# Fitting a nanobody to a polar face of a YceI-like protein

A surface of charged and polar side chains is a difficult place to bind. Water already satisfies these groups, so a binder must replace the hydrogen bonds it displaces and find what nonpolar contact it can. The target here, a lipid/polyisoprenoid-binding YceI-like domain-containing protein from Bacillales, presents such a site, formed mostly by β-strands. Every structure and every effect on binding described below is computed, not measured.

Target sequence: MTSFKLDKVHSGVGFQVKHMMVSKAKGEFKDFDVEIEGDLNHLEGLRVNVKIDTSSIDTNNEDRDAHLRSPDFFDADSFPAIKIQSESIKKLSDEEYEMTANVTIKDVTKKEKFFIEYNGTSKNPMDGSTVTGFDVEGKINREQYGLTWNAALETGGVLVGKDVKLLANFEFIVE

Starting nanobody: EVQLVESGGGVVQPGGSLRLSCVASRIDVSIRWMAWYRQTPGNQRDWLATIYLGDYIGYADSVKGRFTVSRDNAKNTVYLQMNSLRPEDTALYYCRDWDGFYWGQGTLVTVSS

Folding the sequences together gives this model.
């Protein structure tokens, strides 16, 4: 069994959504935790747990971020975390995996698929530690979770897409 | 301080059944992910099941069809119904508040003739 210690400094949870159908708006969550159970030699057997602090959302616009935290969207006071637990992981190729996971946003749980690229391991010769990294991509329809933002945006001439592209990278110290 | 107290463990013959209880304090089980794990000596805790929000429950393949998770929100309690028990199910069983990463002390289940 492998011990996985999340390296938050070298990890990130980002997202993109289409803006006005011609560009992408980007944001990130600054606070998250990832817990992995299993053996790095058998990636299909890993159990992955992710907890993302919704109040840490950062789109580089404080008024927008406050609105996203409000009851009109995430309702972060009532639902402080986006929660993800893997159900199965399937190897697609030497470095590519598909994860099926249960995702809770607010009070709705849905099964989602994520694409994972395994970046192998490296050894730090200065202290002997071994590090590993993963790149993760997913697509979530925010309306399925009740994250509907429609009438006011439509009248303002700005359309924000309902499909949210999740882009994350995680680095772990492994033992 | 959050407290999770498991009970209902004991000695049972192969093929038998047990129902474990996990009584929680200082958290509300109705709005949390609650999970069951088990552990044998010298090994990591094995995930068994998680009860999510919206009446969805995930099970590990090793217990699917034999174990059932439920909760009683009025009693702030989560249950693990274990049927068709095998000697391999002998372990210390833990309840977990997934959201807060809290563990109970565990309750021992022994399956033997």
């Amino acid at each position: 069994m492998t011990s996985f210690k999340l390296d938050k400094v070298h990890s990130g949870v980002g997202f993109q959504v289409k803006h006005m159908m011609v560009s992408k708006a980007k944001g990130e969550f600054k606070d998250f935790d990832v817990e992995i159970e299993g053996d790095l030699n058998h990636l299909e057997g890993l159990r992955v747990n992710v907890k993302i602090d919704t109040s840490s959302i950062d789109t580089n616009n404080e008024d927008r971020d406050a609105h996203l935290r409000s009851p009109d969207f995430f309702d972060a006071d009532s639902f402080p975390a986006i929660k993800i637990q893997s159900e199965s992981i399937k190897k697609l190729s030497d470095e590519e995996y598909e994860m099926t996971a249960n995702v809770t946003i607010k009070d709705v749980t849905k099964k989602e698929k994520f694409f994972i690229e395994y970046n192998g391991t490296s050894k730090n010769p200065m202290d002997g530690s071994t590090v590993t990294g993963f790149d993760v991509e997913g697509k979530i329809n925010r309306e399925q979770y009740g994250l509907t933002w429609n009438a006011a945006l439509e009248t303002g001439g700005v359309l924000v897409g309902k499909d949210v592209k999740l882009l994350a990278n995680f680095e772990f110290i492994v033992e | 301080e959050v407290q999770l107290v498991e009970s209902g463990g004991g000695v049972v013959q192969p093929g038998g059944s047990l129902r474990l209880s996990c009584v929680a304090s200082r958290i509300d089980v109705s709005i949390r992910w609650m999970a069951w794990y088990r552990q044998t000596p010298g090994n990591q805790r094995d995930w068994l099941a998680t009860i999510y929000l919206g009446d969805y429950i995930g099970y590990a393949d090793s217990v699917k069809g034999r174990f059932t998770v439920s909760r009683d929100n009025a009693k702030n309690t989560v249950y693990l119904q274990m049927n068709s028990l095998r000697p391999e199910d002998t372990a210390l069983y833990y309840c977990r508040d997934w959201d807060g990463f809290y563990w109970g002390q565990g309750t021992l289940v022994t399956v033997s003739s």

Numbering runs sequentially along each chain and follows no antibody scheme.

In the starting model, the binder's CDR1 residue W33 lies against target K83, I84, Q85 and T104. CDR2 meets target Q85, N102, T104, T109 and K111, while CDR3 meets E35, N49, K51 and K83. From the framework, W47 rests on target R47 and Q85, and Q44 on M1.

Each variant mutates the binder and is compared with the reference, the best design so far, beginning with the starting nanobody.

## 1. D99→Q

With D99→Q in CDR3, predicted binding is reduced. Binder D99 packs against target K83, forms a salt bridge with it, and makes a backbone hydrogen bond to target K51. Glutamine is longer and neutral, and the variant cannot be placed reliably on the target. The likely cause is the loss of a negative charge beside these lysines. D99 stays.

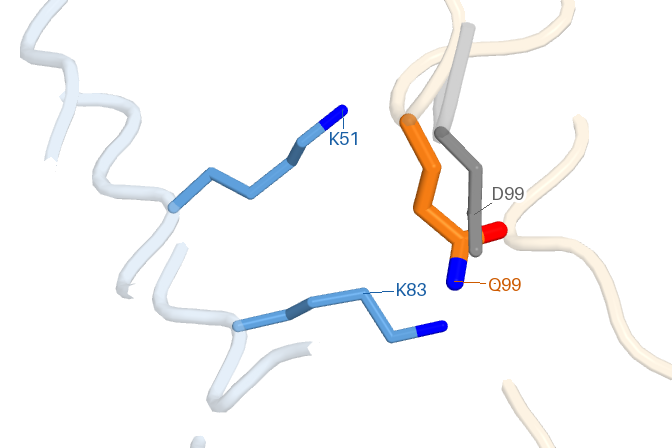
D99→Q overlaid on the reference pose near target K51 and K83, with the old side chain gray, the new one orange and target residues blue. Only one of the repeated predictions is pictured each time, with dashes for its possible hydrogen bonds; some don't hold up in repeat predictions, and the text doesn't count them.

## 2. F101→H

The CDR3 mutation F101→H is predicted to bind better. Binder F101 only grazes target D33, and the histidine just brushes target E35. A polar ring may suit these acidic neighbors better than a hydrocarbon ring, although such faint contacts explain little. The variant becomes the reference.

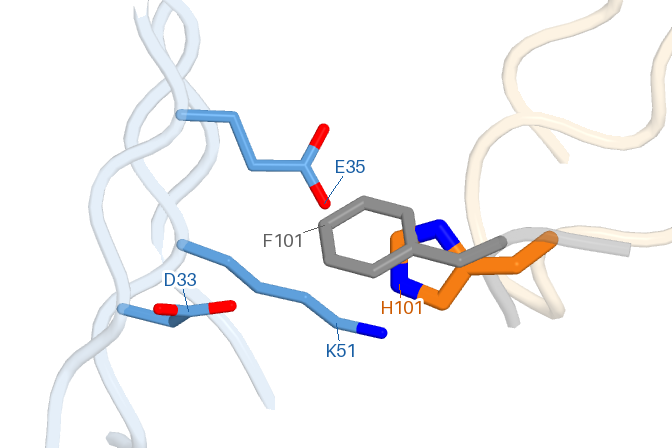
F101→H with target D33, E35 and K51.

## 3. R96→Q

After R96→Q, also in CDR3, the nanobody is far less likely to bind, by the model. Binder R96 forms a salt bridge with target E35. Glutamine can donate hydrogen bonds but has no charge to offer the carboxylate, and no dependable pose emerges. Either the bridge or the positive charge itself could be what is missed. The mutation is dropped.

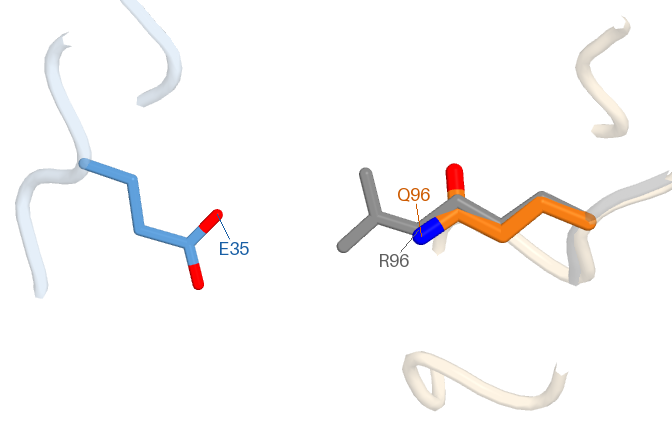
R96→Q overlaid on the reference pose beside target E35.

## 4. R96→K

With R96→K at the same position, predicted binding is improved. The salt bridge to target E35 disappears, and the lysine makes no persistent contact with the target. Taken with the glutamine variant, this suggests that positive charge matters here even without a fixed ion pair. The contacts do not show why lysine surpasses arginine. K96 is carried forward.

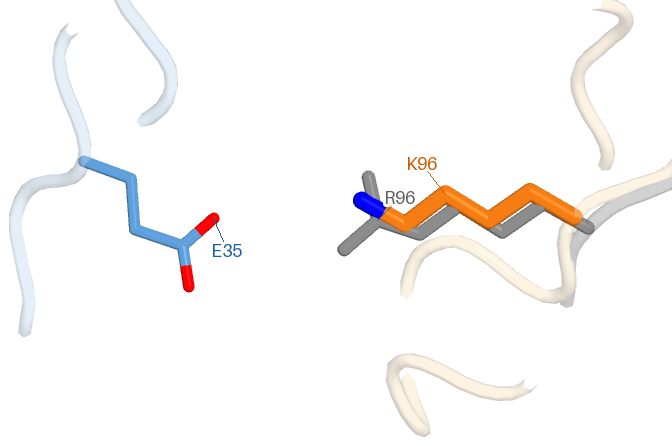
R96→K beside target E35.

## 5. G100→H

The G100→H variant is predicted to bind far worse. Neither glycine nor histidine at this CDR3 position holds a contact with the target, so the interface offers no direct explanation. Glycine permits backbone angles that other residues resist, and it may help the loop position binder W98 and D99. G100 is retained.

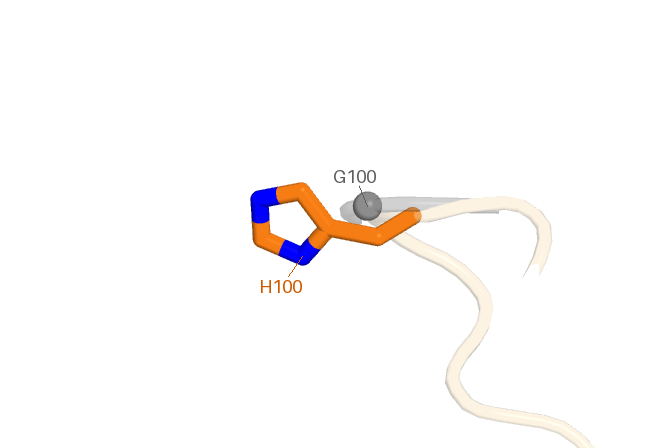
G100→H, with no target residue near enough to be drawn.

## 6. D99→S

For D99→S, predicted binding is much weaker. Serine is small and polar, but it cannot reproduce the aspartate's salt bridge with target K83, and the model finds no convincing arrangement of the complex. A longer and a shorter neutral residue have now both fared worse, which points toward the charge. The reference is unchanged.

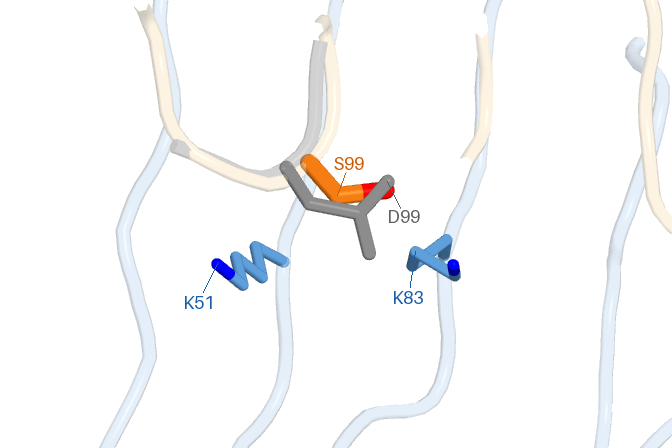
D99→S overlaid on the reference pose near target K51 and K83.

## 7. L53→T

Changing CDR2 by L53→T makes the nanobody more likely to bind, by the model. Like leucine, threonine packs against target T104 and D107 and keeps the backbone hydrogen bond to target T109. Nearby, binder Y56 gives up its hydrogen bond to target N102. The contacts alone do not account for the gain, but a compact side chain with a hydroxyl may suit this polar patch better than leucine does. T53 joins the reference.

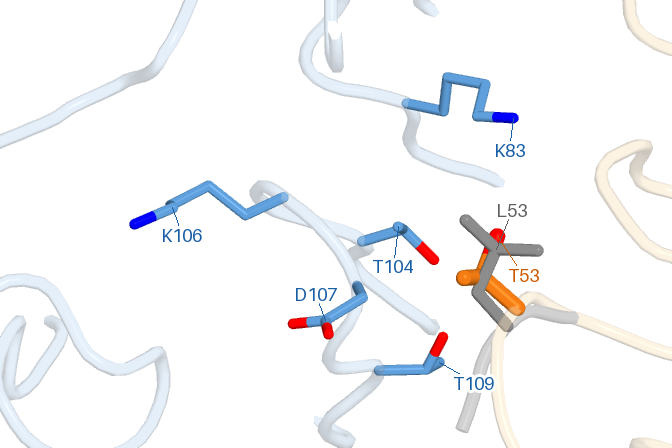
L53→T among target K83, T104, K106, D107 and T109.

## 8. G54→H

At the next CDR2 position, G54→H greatly reduces predicted binding. Binder G54 makes only glancing contact with target D107, and with histidine there the pose becomes uncertain. A ring may crowd the target, or the CDR2 turn may need glycine's backbone freedom. Glycine is kept.

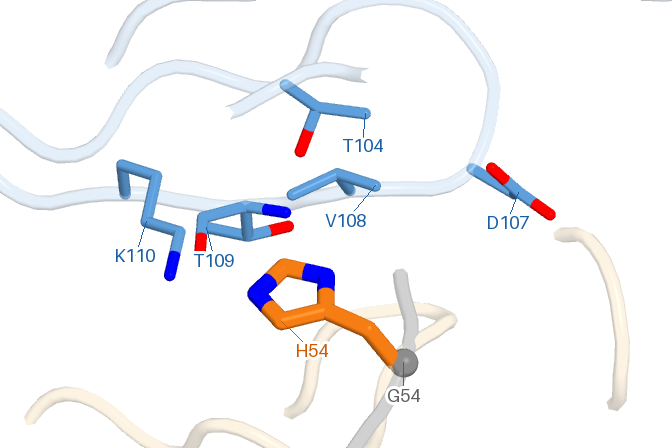
G54→H overlaid on the reference pose near target T104, D107 and T109.

## 9. T50→I

The CDR2 variant T50→I is far inferior by the score. Binder T50 hydrogen-bonds to target Q85, whereas the isoleucine variant has no well-defined pose. Both residues are β-branched, but isoleucine is larger and lacks the hydroxyl. It probably leaves the glutamine's amide short of a partner while adding bulk beside it. T50 remains.

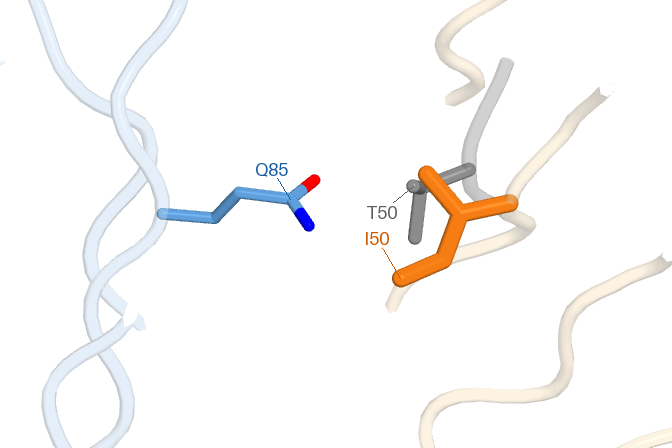
T50→I beside target Q85.

## 10. R32→N and I57→T

Combining R32→N in CDR1 with I57→T in CDR2 gives stronger predicted binding. Neither position has a lasting contact with the target, before or after. Elsewhere, binder Y59 gains a backbone hydrogen bond to target E87, which suggests a small adjustment in how the nanobody sits. Because the mutations arrive together, neither can be credited alone. Both enter the reference.

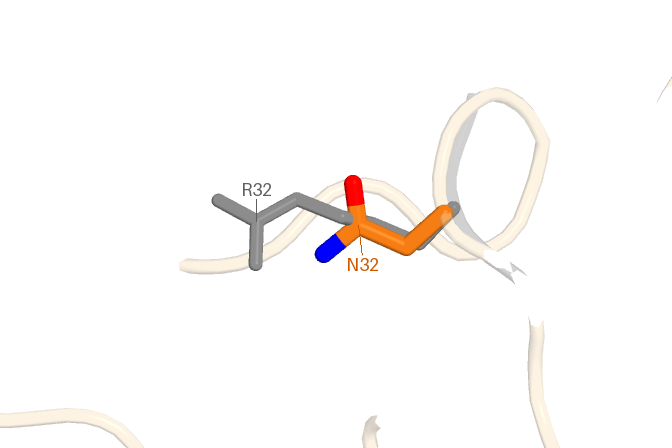
R32→N, with no target residue close enough to appear.

## 11. G100→H

Applied to the updated reference, G100→H is predicted to bind worse. The histidine now brushes target K51, and binder Y52 gains packing against target Q85. However, hydrogen bonds are lost from binder W47 to target Q85 and from the backbone of binder Y59 to target E87. These distant changes suggest that altering CDR3 shifts the whole binder. Glycine is preferred in both backgrounds and stays.

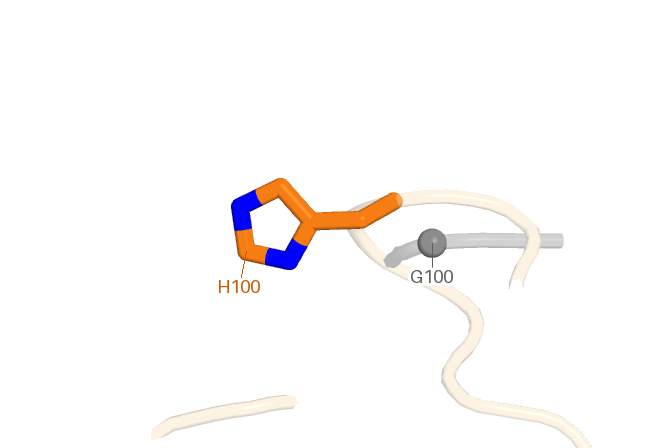
G100→H in the updated reference, with no target residue within drawing range.

## 12. Y52→I

With Y52→I in CDR2, the design is much less likely to bind, by the model. Binder Y52 hydrogen-bonds to target Q85 and N102 and packs against N102 and T109. Isoleucine has neither the flat ring nor the hydroxyl, and the variant yields no trustworthy pose. Tyrosine probably suits this spot because it supplies packing and polar pairing at once. It is retained.

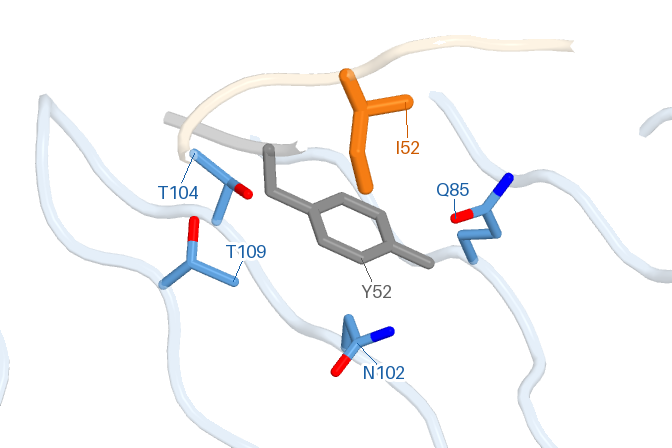
Y52→I among target Q85, N102, T104 and T109.

## 13. Y59→I

For the CDR2 mutation Y59→I, predicted binding is weaker. The backbone hydrogen bond to target E87 disappears, leaving the isoleucine without a steady contact, and binder W47 loses its hydrogen bond to target Q85. Isoleucine has the same backbone groups, so the effect is presumably indirect: the tyrosine ring may help hold this segment in position. Y59 is kept.

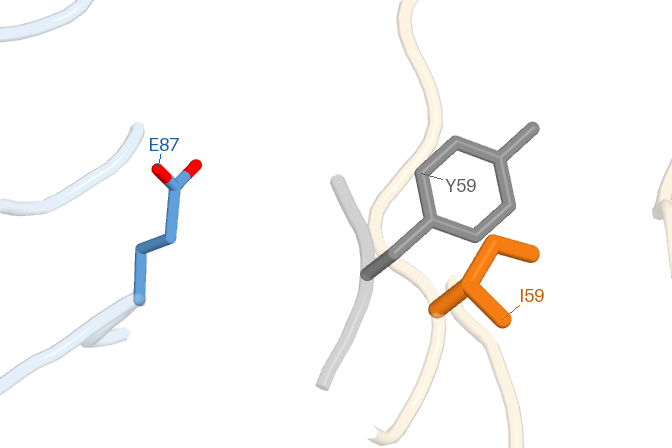
Y59→I beside target E87.

## 14. T53→Q and H101→F

Together, T53→Q in CDR2 and H101→F in CDR3 are predicted to bind much worse. Glutamine still packs against target T104 and D107 but loses the backbone hydrogen bond to T109. The restored phenylalanine packs against target E35, which histidine only brushes. Binder I31 gains a backbone hydrogen bond to target K83, while binder Y59 loses its bond to target E87.

Variant 2 suggests that phenylalanine bears some of the cost, and the lost T109 bond casts suspicion on glutamine, but their shares cannot be separated. Neither mutation is adopted.

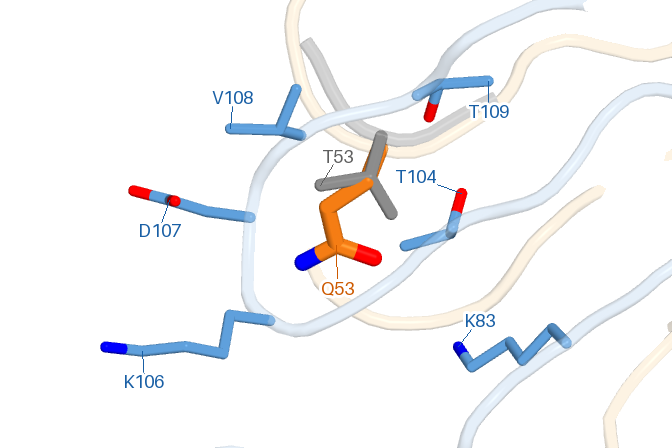
T53→Q among target K83, T104, K106, D107 and T109.

## 15. D99→V

The CDR3 mutation D99→V sharply reduces predicted binding. Valine puts a branched hydrocarbon where aspartate pairs with target K83 and bonds through its backbone to target K51, and the binder no longer settles into a credible pose. As with glutamine and serine, the missing carboxylate is the simplest explanation. D99 stays.

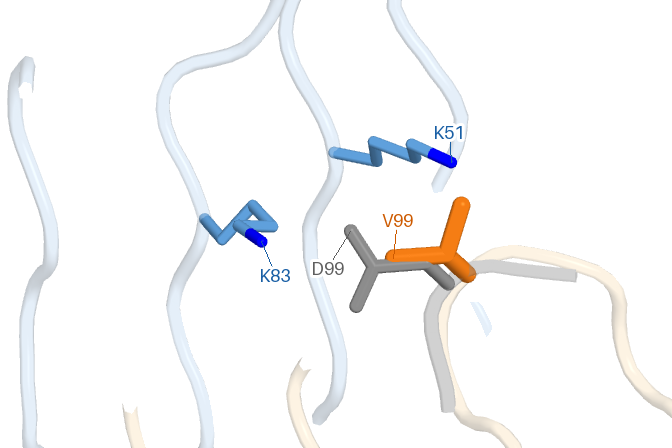
D99→V overlaid on the reference pose near target K51 and K83.

## 16. Y56→N and D99→T

The pairing of Y56→N in CDR2 with D99→T in CDR3 is far inferior by the score. It removes both the ring that rests on target N102 and T109 and the charge that pairs with target K83, and no reliable pose results. The other substitutions at position 99 suggest that losing aspartate could be enough, so the effect of Y56→N remains unknown. Both mutations are discarded.

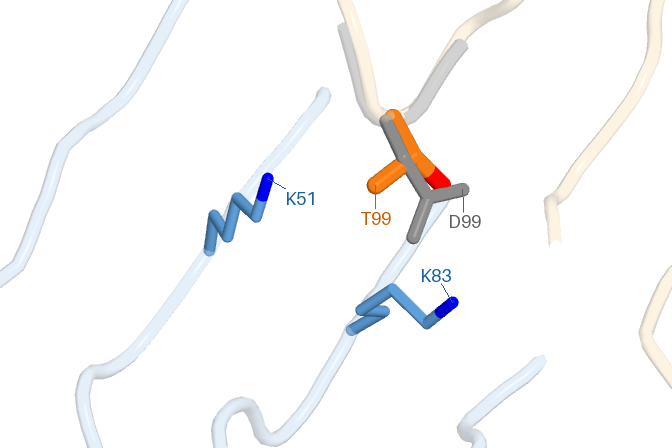
D99→T overlaid on the reference pose near target K51 and K83.

## What the target asks of a binder

The best design overall is variant 10, which carries R32→N, L53→T, I57→T, R96→K and F101→H. It is predicted to bind far better than the starting nanobody, and its interface is modelled with confidence.

Final nanobody: EVQLVESGGGVVQPGGSLRLSCVASRIDVSINWMAWYRQTPGNQRDWLATIYTGDYTGYADSVKGRFTVSRDNAKNTVYLQMNSLRPEDTALYYCKDWDGHYWGQGTLVTVSS

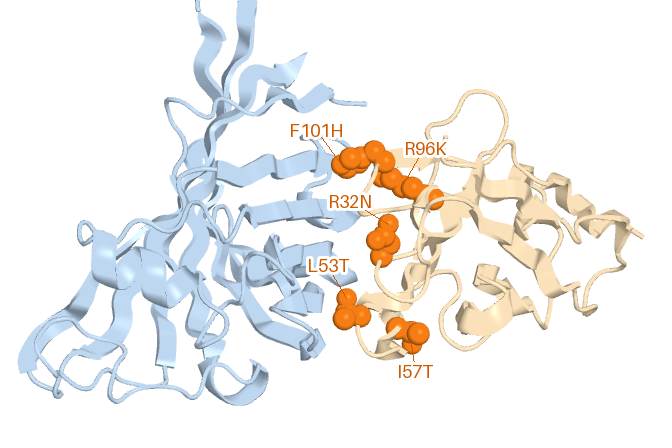
The whole final complex, with the target pale blue, the binder pale orange and side chains that differ from the start as orange spheres.

The predictions favor a binder that pairs the target's polar groups and covers them with aromatic rings. Target K83 calls for a negative charge, supplied by binder D99. Target Q85 and N102 call for hydrogen-bonding partners, notably binder T50 and Y52. Binder W33, W47 and W98 spread over the strands, with W98 covering target N49, K51 and K83, and binder Y37 hydrogen-bonds to target E37. These four residues are never mutated, so their importance is inferred from the model alone.

Around this core, the favored binder residues are a compact threonine at 53 against target T104 and D107, lysine at 96, histidine at 101 near target E35, and tyrosine at 59 by target E87. N32 and T57 are supported only as a pair.

The changes to avoid, by these predictions, are removing the charge at binder position 96 or 99, putting an aliphatic residue such as isoleucine at 50, 52 or 59, and replacing glycine at 54 or 100 with a bulky one such as histidine.